# Designing a minibinder against an Oxalobacteraceae glycosyltransferase

The target is a glycosyltransferase from Oxalobacteraceae, annotated as involved in cell wall biosynthesis. The site is a largely helical surface near the end of its sequence.

Target sequence: MNPIDPSRPAPLVSVVVPTYNRGHCISACIDSALAQTMGDIEIIIVDDYSSDDTAERVAAYADPRVQYVAQLSNQGGAAARNVGIRRARGEYVAFLDSDDLWLPEKLEKQIAGMRAADCGLSYTWLRCVDDDGNETMLIHPEVEGECYQRMLVSNFIGSFSNLVVRRDLLLLENGLDENFRSCQDWDLLIRLCRRARVHCQREYLVLYLQSVTDKVRISTNPRSVVQGHRRILAKFAAEYAALPAPVRRQAYEVFMALFAHSGSIGDALNMGWKRVGSGAGPMELGRCAHLIARASRRKLGQQLATRRFA

Starting binder, 68 residues: SKELKRLINFVFFLLYFFAYEGISFEEILEIIIKFMPDEKLKKYLKKNEKFLRKLYKKFKKKFKKKKK

The two are predicted to dock like this:
Amino acid sequence: MNPIDPSRPAPLVSVVVPTYNRGHCISACIDSALAQTMGDIEIIIVDDYSSDDTAERVAAYADPRVQYVAQLSNQGGAAARNVGIRRARGEYVAFLDSDDLWLPEKLEKQIAGMRAADCGLSYTWLRCVDDDGNETMLIHPEVEGECYQRMLVSNFIGSFSNLVVRRDLLLLENGLDENFRSCQDWDLLIRLCRRARVHCQREYLVLYLQSVTDKVRISTNPRSVVQGHRRILAKFAAEYAALPAPVRRQAYEVFMALFAHSGSIGDALNMGWKRVGSGAGPMELGRCAHLIARASRRKLGQQLATRRFA
Amino acid sequence: SKELKRLINFVFFLLYFFAYEGISFEEILEIIIKFMPDEKLKKYLKKNEKFLRKLYKKFKKKFKKKKK
């Protein structure tokens, strides 16, 4: 393990890598960060109490840019990222999930773009691939600049591995809210977009690996997804109420669709009600009611199928 | 009021589409009262329950003919 040497000059970028039981993929992740054309970096691996060979895999790196910090108990991704943020010495912080890969020019291009456009944060495009290397999805939004109201509508960035952020902004916001088990990124992004402009690097510089065998990710758990979205609505209730009515209706439509898709019919109905209070017209009300009713039918069908096979 | 009229229209759309999907009238009222806690709407639903049930039955009858 390579401890931090405070006598060395601070790097330009601190790469924060939270990890938990990722011995099978952590080496490829670290290699992709070490291979960056932006070489003035530190890589801070925050191990959230792994029980596999993660620590041994990281210890194999002799490169002094690689640092390892072990948590004393499993505290979750937000807490692990906050440890990395507090240890970071770089002007910029970049997040990298331990099961994702960066292309070589990611940091160089994003930082150049942030400086040219005077932006406090930058994101890039995602290429999603399966175990066989087949592309399953491309994520390529073009939203940039003054994004605060747009970020309240939906998280168009979608992943921590996309982000480069000025460290001073992260410190001003006191990092991530550790009460979030999902939507941790969205919460942070809402707070950051209030303070700073957003740069979009219009290239696919992040590989998001979608393994068929890794089906239990937090982002695909409907209960966790519902709980995170409820927490966003509660935390930013005043901010949603202050949105212009058309933007507020759009935000509630996004929430309604998510709750309906996740089988949370009551939350979806509550969003439809709030859209009425925000001035939704008859066509919008019809669409809301239709979507909610269809989601209720799907939930009933699932219950019947379960009883037949139980 | 304008807001109450929009809420009532939303209830009509809910009755229409839930009838199509086979959700019972009682289930519809239960979720509206629980998740749309508006006192004016609650009074309207209570006062007009018989009318709304008759309307739901008309929607349900219409969709049984089309499905067969």
């Amino acid at each position: 393990m390579n401890p931090i040497d405070p006598s060395r000059p601070a790097p330009l970028v601190s790469v924060v890598v939270p990890t938990y039981n990722r011995g099978h993929c952590i080496s490829a992740c670290i290699d992709s960060a070490l291979a960056q054309t932006m070489g003035d970096i530190e890589i801070i691996i925050v191990d959230d109490y792994s029980s596999d060979d993660t620590a041994e895999r990281v210890a194999a790196y002799a490169d002094p840019r690689v640092q390892y910090v072990a948590q004393l108990s499993n505290q979750g991704g937000a807490a692990a990222r906050n440890v990395g943020i507090r240890r970071a010495r770089g002007e910029y912080v970049a997040f990298l999930d331990s099961d994702d890969l960066w292309l070589p020019e990611k940091l160089e291009k994003q930082i150049a773009g942030m400086r040219a456009a005077d932006c406090g944060l930058s994101y890039t495009w995602l290429r999603c691939v399966d175990d066989d290397g087949n592309e399953t999805m491309l994520i390529h939004p073009e939203v940039e600049g003054e994004c605060y109201q747009r970020m309240l509508v939906s998280n168009f960035i979608g992943s921590f591995s996309n982000l480069v952020v000025r460290r001073d902004l992260l410190l001003l916001e006191n990092g991530l809210d550790e009460n979030f088990r999902s939507c941790q990124d969205w919460d942070l992004l809402i707070r950051l977009c209030r303070r700073a402009r957003v740069h979009c690097q219009r290239e696919y510089l992040v590989l998001y690996l979608q393994s068929v065998t890794d089906k239990v990710r937090i982002s695909t758990n409907p209960r966790s997804v519902v709980q995170g979205h409820r927490r966003i609505l509660a935390k930013f209730a005043a901010e949603y109420a202050a949105l212009p009515a058309p933007v507020r209706r759009q935000a509630y439509e996004v929430f309604m669709a998510l709750f309906a898709h996740s089988g949370s019919i009551g939350d979806a109905l509550n969003m439809g009600w709030k859209r009425v209070g925000s001035g939704a017209g008859p066509m919008e009300l019809g669409r809301c009611a239709h979507l909610i009713a269809r989601a209720s039918r799907r939930k009933l069908g699932q219950q019947l199928a379960t009883r037949r096979f139980a | 009021s304008k807001e109450l009229k929009r809420l009532i229209n939303f209830v009509f759309f809910l009755l229409y589409f839930f009838a199509y999907e086979g959700i019972s009238f009682e289930e519809i009222l239960e979720i509206i009262i629980k998740f749309m806690p508006d006192e004016k709407l609650k009074k309207y639903l209570k006062k007009n329950e018989k009318f709304l049930r008759k309307l739901y039955k008309k929607f349900k009858k219409k969709f049984k003919k089309k499905k067969k």

The site runs from Ile265 to Leu300, so residues numbered in the 200s or above are the target's, while lower numbers and all mutations are the binder's. Every structure and binding effect here is predicted by computation rather than measured. Each variant is compared with its parent, the best design up to that point.

## F17L

Problem: What happens when Phe17, in the binder's first helix, becomes leucine?

Solution: The predicted effect is strongly negative. Phe17 lies against Gly286, Ala289 and His290, whereas the variant has no reliable pose. Glycine and alanine leave a shallow surface, which a flat ring probably covers better than a smaller, branched side chain.

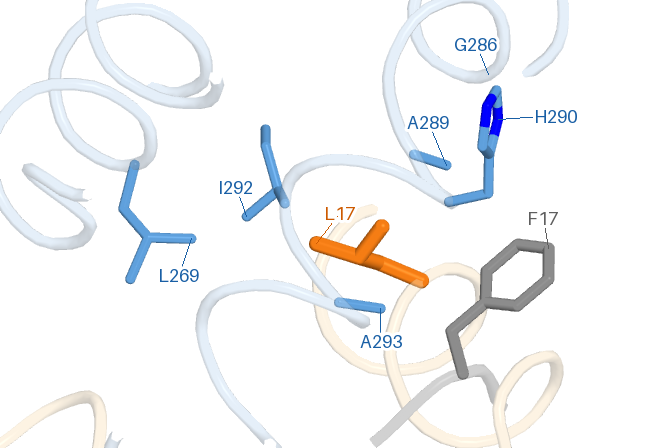
F17L near Gly286, Ala289 and His290, with the old side chain gray, the new one orange and target residues blue. Dashes in these pictures mark polar contacts in a single prediction; the text follows the consensus of the predictions, so the two can differ.

## L7E

Problem: How does a glutamate fare in place of Leu7, in the first helix?

Solution: The predicted effect is positive, and this variant becomes the parent. Leu7 touches Val276, while Glu7 also reaches Trp273, perhaps resting its carbon stem there with the charge in water. Arg6 gains Gly279, Phe10 gains Trp273 and Phe13 gains Pro282, although Ile31 and Met36 lose Leu269, and Phe35 loses a backbone hydrogen bond to Asn270.

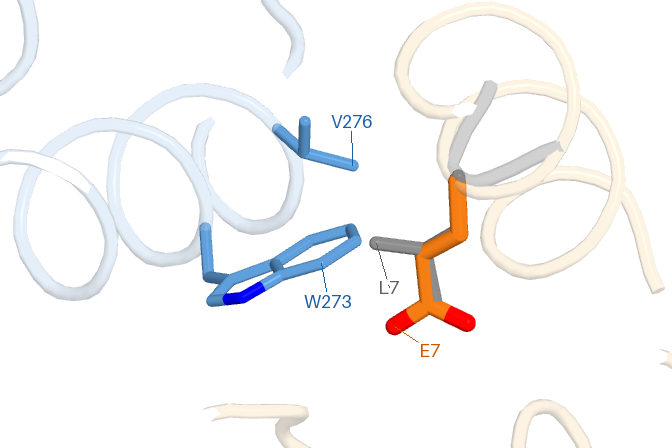
L7E beside Trp273 and Val276.

## E3P + L14F + I23T

Problem: What follows from proline at 3 and phenylalanine at 14, in the first helix, with threonine at loop position 23?

Solution: Together they have a strongly negative predicted effect, and no dependable pose emerges. In the parent, Glu3 grazes Val276 and Gly277, Leu14 meets Ala289, and Ile23 meets Ser296. Proline might disturb the helix, phenylalanine might crowd Ala289, or threonine might cover too little.

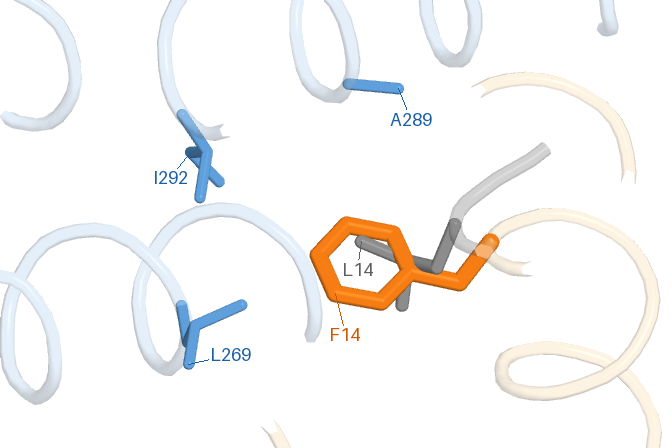
L14F with Leu269, Ala289 and Ile292.

## F10Y + F13Y

Problem: What if Phe10 and Phe13, a helical turn apart, each acquire a hydroxyl?

Solution: The predicted effect is sharply negative. Phe10 nestles among Leu269, Gly272, Trp273, Val276, Leu285, Cys288 and Ala289, and Phe13 covers Pro282, Leu285 and Gly286. With tyrosines the binder shifts toward Pro282 and Met283, and Arg6 loses its hydrogen bond to the Val276 backbone. Burying a hydroxyl is probably costly, though either mutation could be responsible.

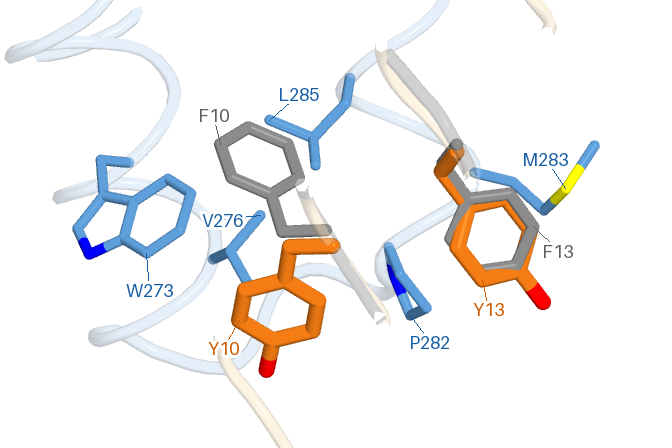
F10Y + F13Y near Trp273, Val276, Pro282, Met283 and Leu285, with the old binder laid onto the new pose.

## F35Y

Problem: What does tyrosine do in place of Phe35, in a binder loop?

Solution: The predicted effect is neutral, so the parent stays. Both rings rest against Gly266 and Leu269, and both residues make a backbone hydrogen bond with Trp273. The hydroxyl apparently finds room but adds little.

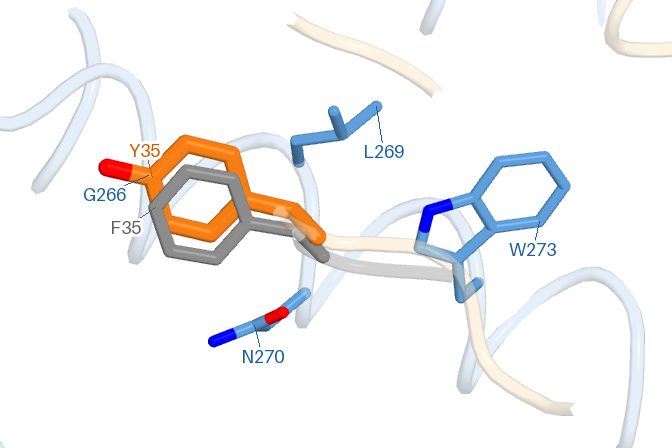
F35Y with Gly266, Leu269, Asn270 and Trp273.

## E7M + F17Y

Problem: How do methionine at 7 and tyrosine at 17 perform together in the first helix?

Solution: This pair has a negative predicted effect. Met7 keeps Trp273 but loses Val276, while Tyr17 retains the contacts of Phe17, and Ile31 picks up Phe309. Position 7 looks the likelier cause, but this variant cannot separate the two.

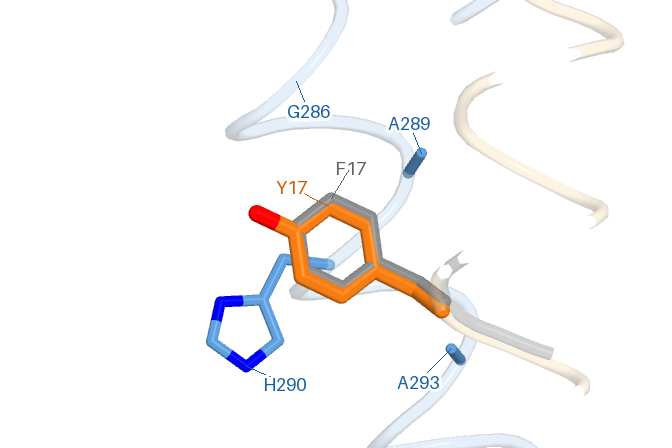
F17Y with Gly286, Ala289, His290 and Ala293.

## L14E + F18D + L41F

Problem: What comes of acids at 14 and 18 in the first helix, plus phenylalanine at 41 in the third?

Solution: The predicted effect is heavily negative, leaving no trustworthy pose. In the parent, Leu14 touches Ala289, Phe18 covers Ile292, Ala293 and Ser296, and Leu41 meets Trp273. Carboxylates shed water reluctantly and plausibly suit this mostly nonpolar surface poorly, though L41F may also contribute.

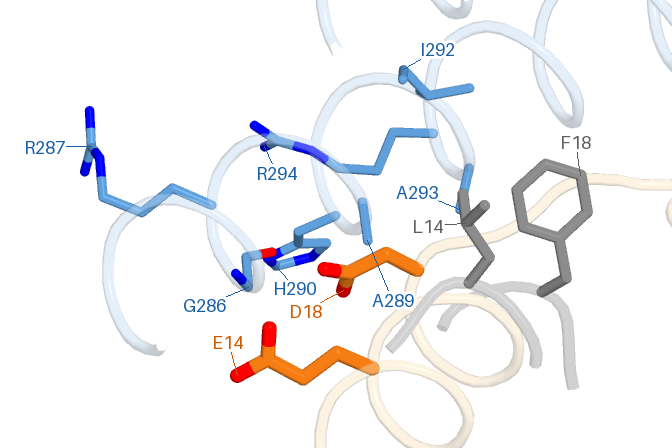
L14E + F18D near Ala289, Ile292 and Ala293, with the variant laid onto the parent's pose.

## I23F + F35Y

Problem: What happens when loop positions 23 and 35 become phenylalanine and tyrosine?

Solution: Here the predicted effect is positive, and both mutations pass into the new parent. Ile23 touches Ser296, whereas Phe23 extends to Arg297 too. Tyr35 keeps the old contacts and was neutral alone, so the gain probably comes from Phe23, whose ring can lie along an arginine side chain.

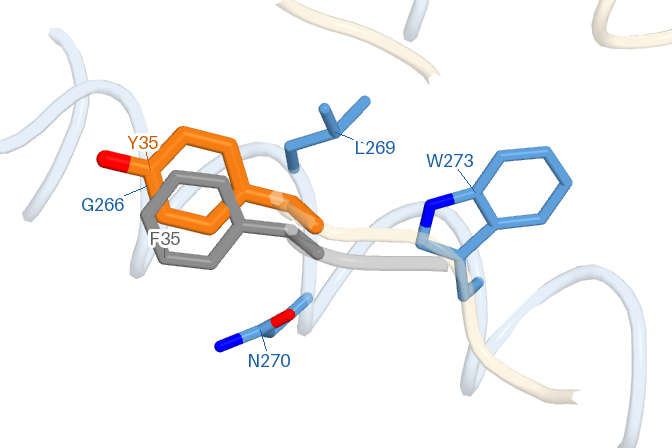
F35Y beside Gly266, Leu269, Asn270 and Trp273.

## F13A

Problem: What results from trimming Phe13, in the first helix, to alanine?

Solution: A strongly negative effect is predicted. The ring covers Pro282, Leu285 and Gly286, while alanine only brushes Leu285, Gly286 and Ala289. Around Trp273, Met36 and Asp38 make contact as Pro37 and the Tyr35 hydrogen bond let go. The lost nonpolar coverage is the likely cost.

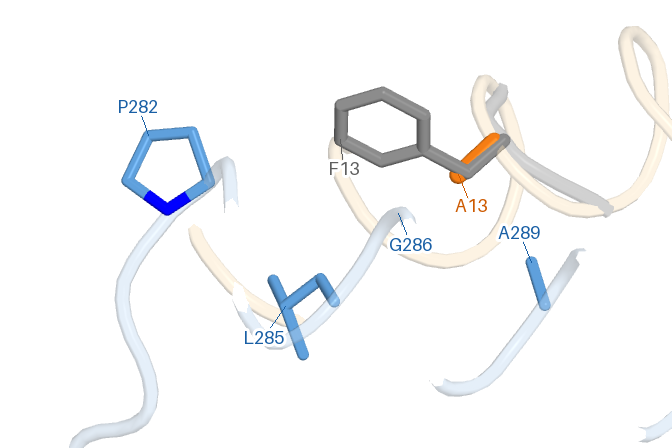
F13A with Pro282, Leu285, Gly286 and Ala289.

## L14R

Problem: How does arginine fare in place of Leu14, in the first helix?

Solution: The predicted effect is again strongly negative. Leu14 sits against Leu269 and Ala289, and with arginine the binder cannot be placed reliably. Every variant that replaces this leucine fares badly, suggesting a snug nonpolar space that resists charge and bulk.

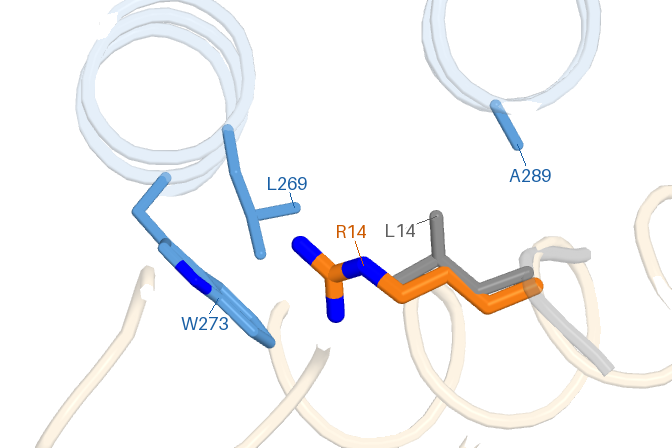
L14R near Leu269, Trp273 and Ala289, with the variant laid onto the parent's pose.

## E3L + N9Y + F17Y

Problem: What do leucine at 3 and tyrosines at 9 and 17 do to the first helix?

Solution: Their combined predicted effect is negative. Leu3 reaches Trp273, where Glu3 only skimmed Val276 and Gly277. Tyr9, like Asn9, hardly meets Leu285, and Tyr17 keeps the old contacts. Arg6 and Met36 gain contacts, but Pro37 and the Tyr35 hydrogen bond lose Trp273. These exchanges offer no clear explanation.

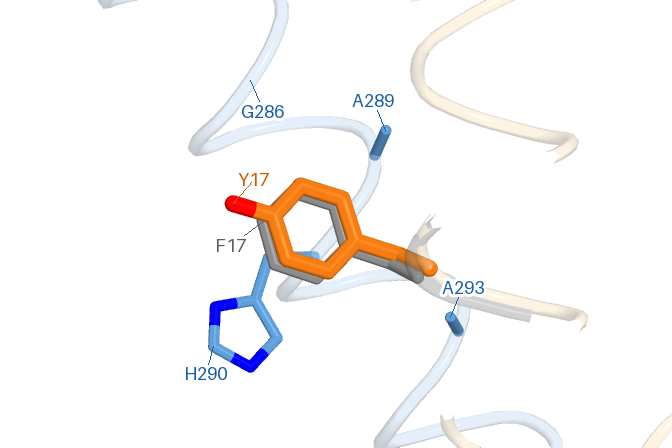
F17Y beside Gly286, Ala289, His290 and Ala293.

## P37R

Problem: What if loop residue Pro37 becomes arginine?

Solution: The predicted effect is negligible, and the parent stands. Pro37 touches Trp273, while Arg37 instead forms a salt bridge with Asp267 and a backbone hydrogen bond with Asn270. Tyr35 swaps its hydrogen bond from Trp273 to Asn270 and loses Leu269, and Phe10 loses Cys288. Gains and losses appear to cancel.

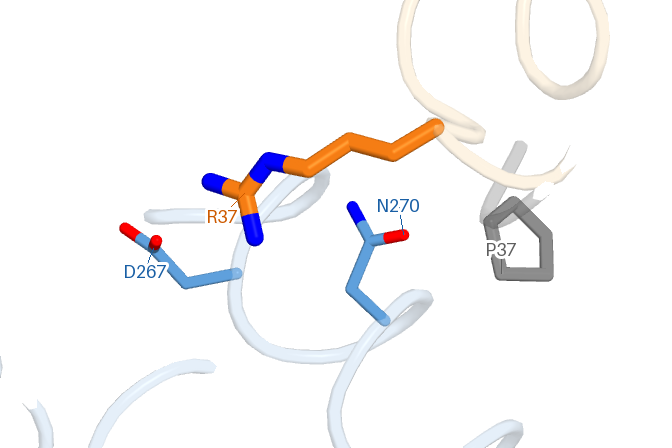
P37R with Asp267 and Asn270, the old binder laid onto the new pose.

## F17Y

Problem: What does tyrosine at 17 do by itself?

Solution: Alone, its predicted effect is neutral, and it is not adopted. Either ring covers Gly286, Ala289 and His290. This points to E3L or N9Y in the earlier triple variant and, less directly because the parent differed, to E7M in the earlier pair.

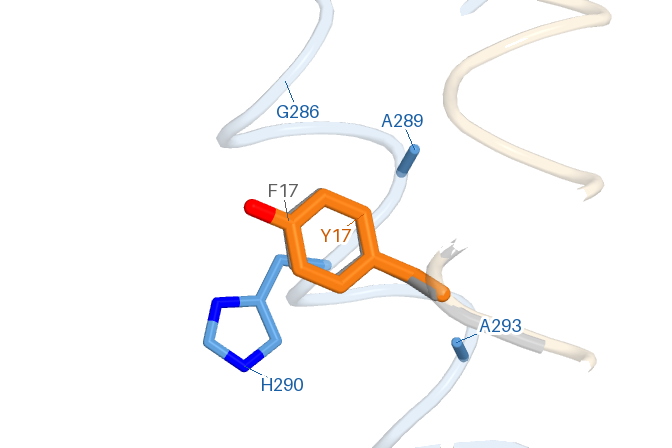
F17Y against Gly286, Ala289, His290 and Ala293.

## F17Y + E21M + I31L

Problem: What happens when tyrosine at 17 is joined by methionine at 21, in the same helix, and leucine at 31, in the second?

Solution: The predicted effect is positive, and all three enter the parent. Tyr17 keeps its contacts. Met21 meets Ala293, Arg294 and Arg297 as Glu21 does, and the starting design's salt bridge to Arg297 is already absent from the parent. Ile31 only grazes Leu269, whereas Leu31 settles against it and Ile265. Better nonpolar packing at 21, 31 or both probably explains the gain.

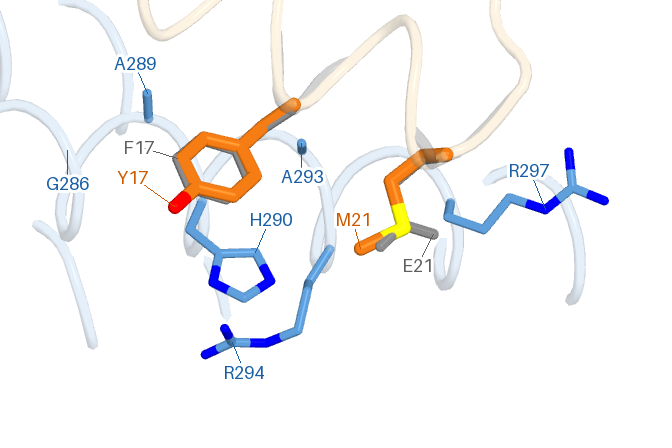
F17Y + E21M with Gly286, Ala289, His290, Ala293, Arg294 and Arg297.

## F10M + Y17H

Problem: How does the first helix respond to methionine at 10 and histidine at 17?

Solution: The pair's predicted effect is strongly negative. Met10 keeps much of the Phe10 pocket but loses Leu269 and Gly272. His17 retains Ala289 and His290 but loses Gly286, and Leu14 gains Trp273. Both replacements seem to cover less than the larger rings, and either could be the cause.

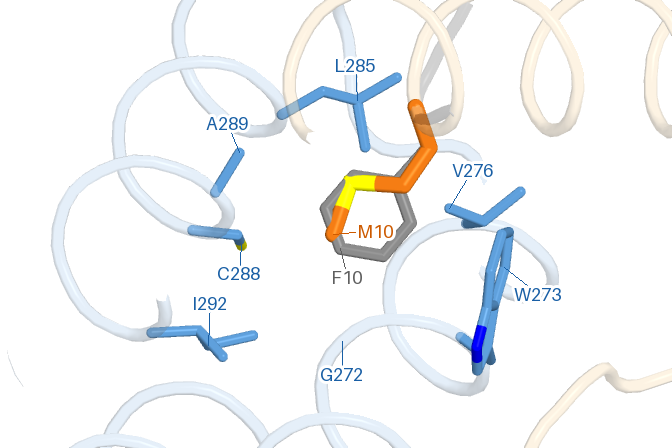
F10M among Gly272, Trp273, Val276, Leu285, Cys288, Ala289 and Ile292.

## E7K + V11I

Problem: What follows from reversing the charge at 7 and enlarging Val11 to isoleucine, both in the first helix?

Solution: The predicted effect is about nil, so neither is kept. Lys7 touches Trp273 and Val276 just as Glu7 does. Ile11 meets Trp273 more fully than valine and Met36 joins it, but Leu31 loses Ile265. Unless the mutations offset each other, the sign of the charge at 7 matters little.

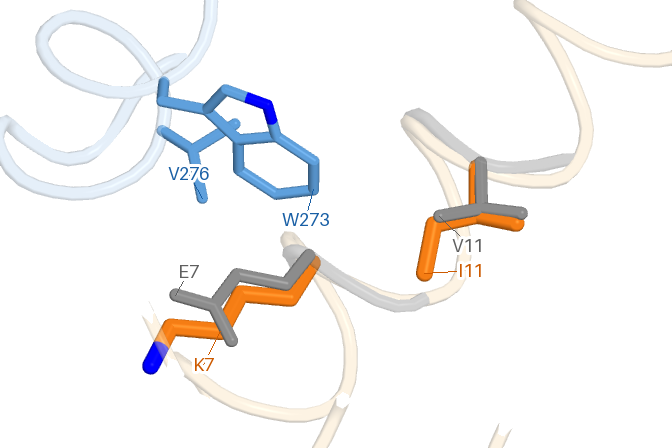
E7K + V11I beside Trp273 and Val276.

## L41M

Problem: What does methionine do in place of Leu41, in the third helix?

Solution: The predicted effect is neutral, leaving the parent unchanged. Leu41 touches Trp273, while Met41 has no consistent target contact. Met36 takes up Trp273, Phe10 loses Leu269 and Leu31 loses Ile265. The contact from 41 seems replaceable.

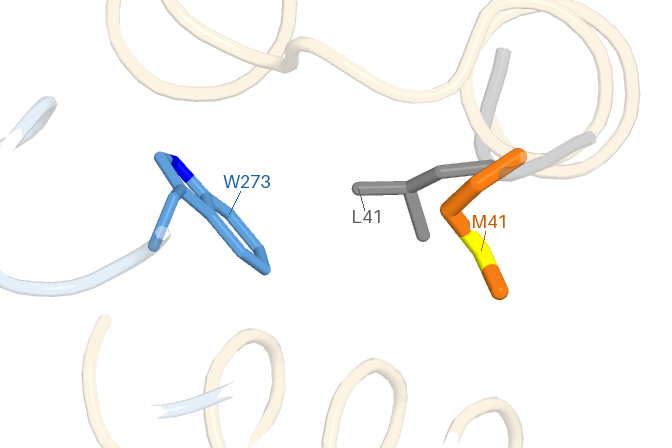
L41M beside Trp273.

## The final design

The best design carries L7E + F17Y + E21M + I23F + I31L + F35Y. It is predicted to bind far better than the start, with a confidently modelled interface.

Final binder: SKELKREINFVFFLLYYFAYMGFSFEEILELIIKYMPDEKLKKYLKKNEKFLRKLYKKFKKKFKKKKK

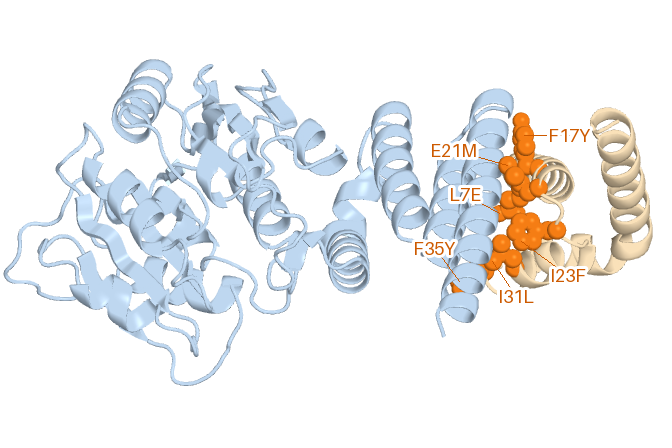
The final complex, with the target pale blue, the binder pale orange and side chains that differ from the start as orange spheres.

## What this target wants

The predictions favor a large nonpolar face along the binder's first helix. Phe10 fills the pocket between Leu269, Val276 and Leu285, Phe13 covers Pro282 and Gly286, Leu14 fits against Ala289, and Phe18 covers Ile292 and Ala293. Position 17 favors phenylalanine or tyrosine over Gly286 and His290.

Around this core, they favor a long, charged side chain at 7 and phenylalanine at 23 beside Arg297, with Met21 and Leu31 favored as a pair. Arg6 bonds to the Val276 backbone throughout the successive parents. Position 35 accepts phenylalanine or tyrosine, and 37 and 41 tolerate the replacements tried.

The predictions disfavor shrinking the rings at 13 or 17 and putting arginine at 14. Replacing Phe10, or placing acids at 14 and 18, also looks risky, though that evidence comes only from combined mutations.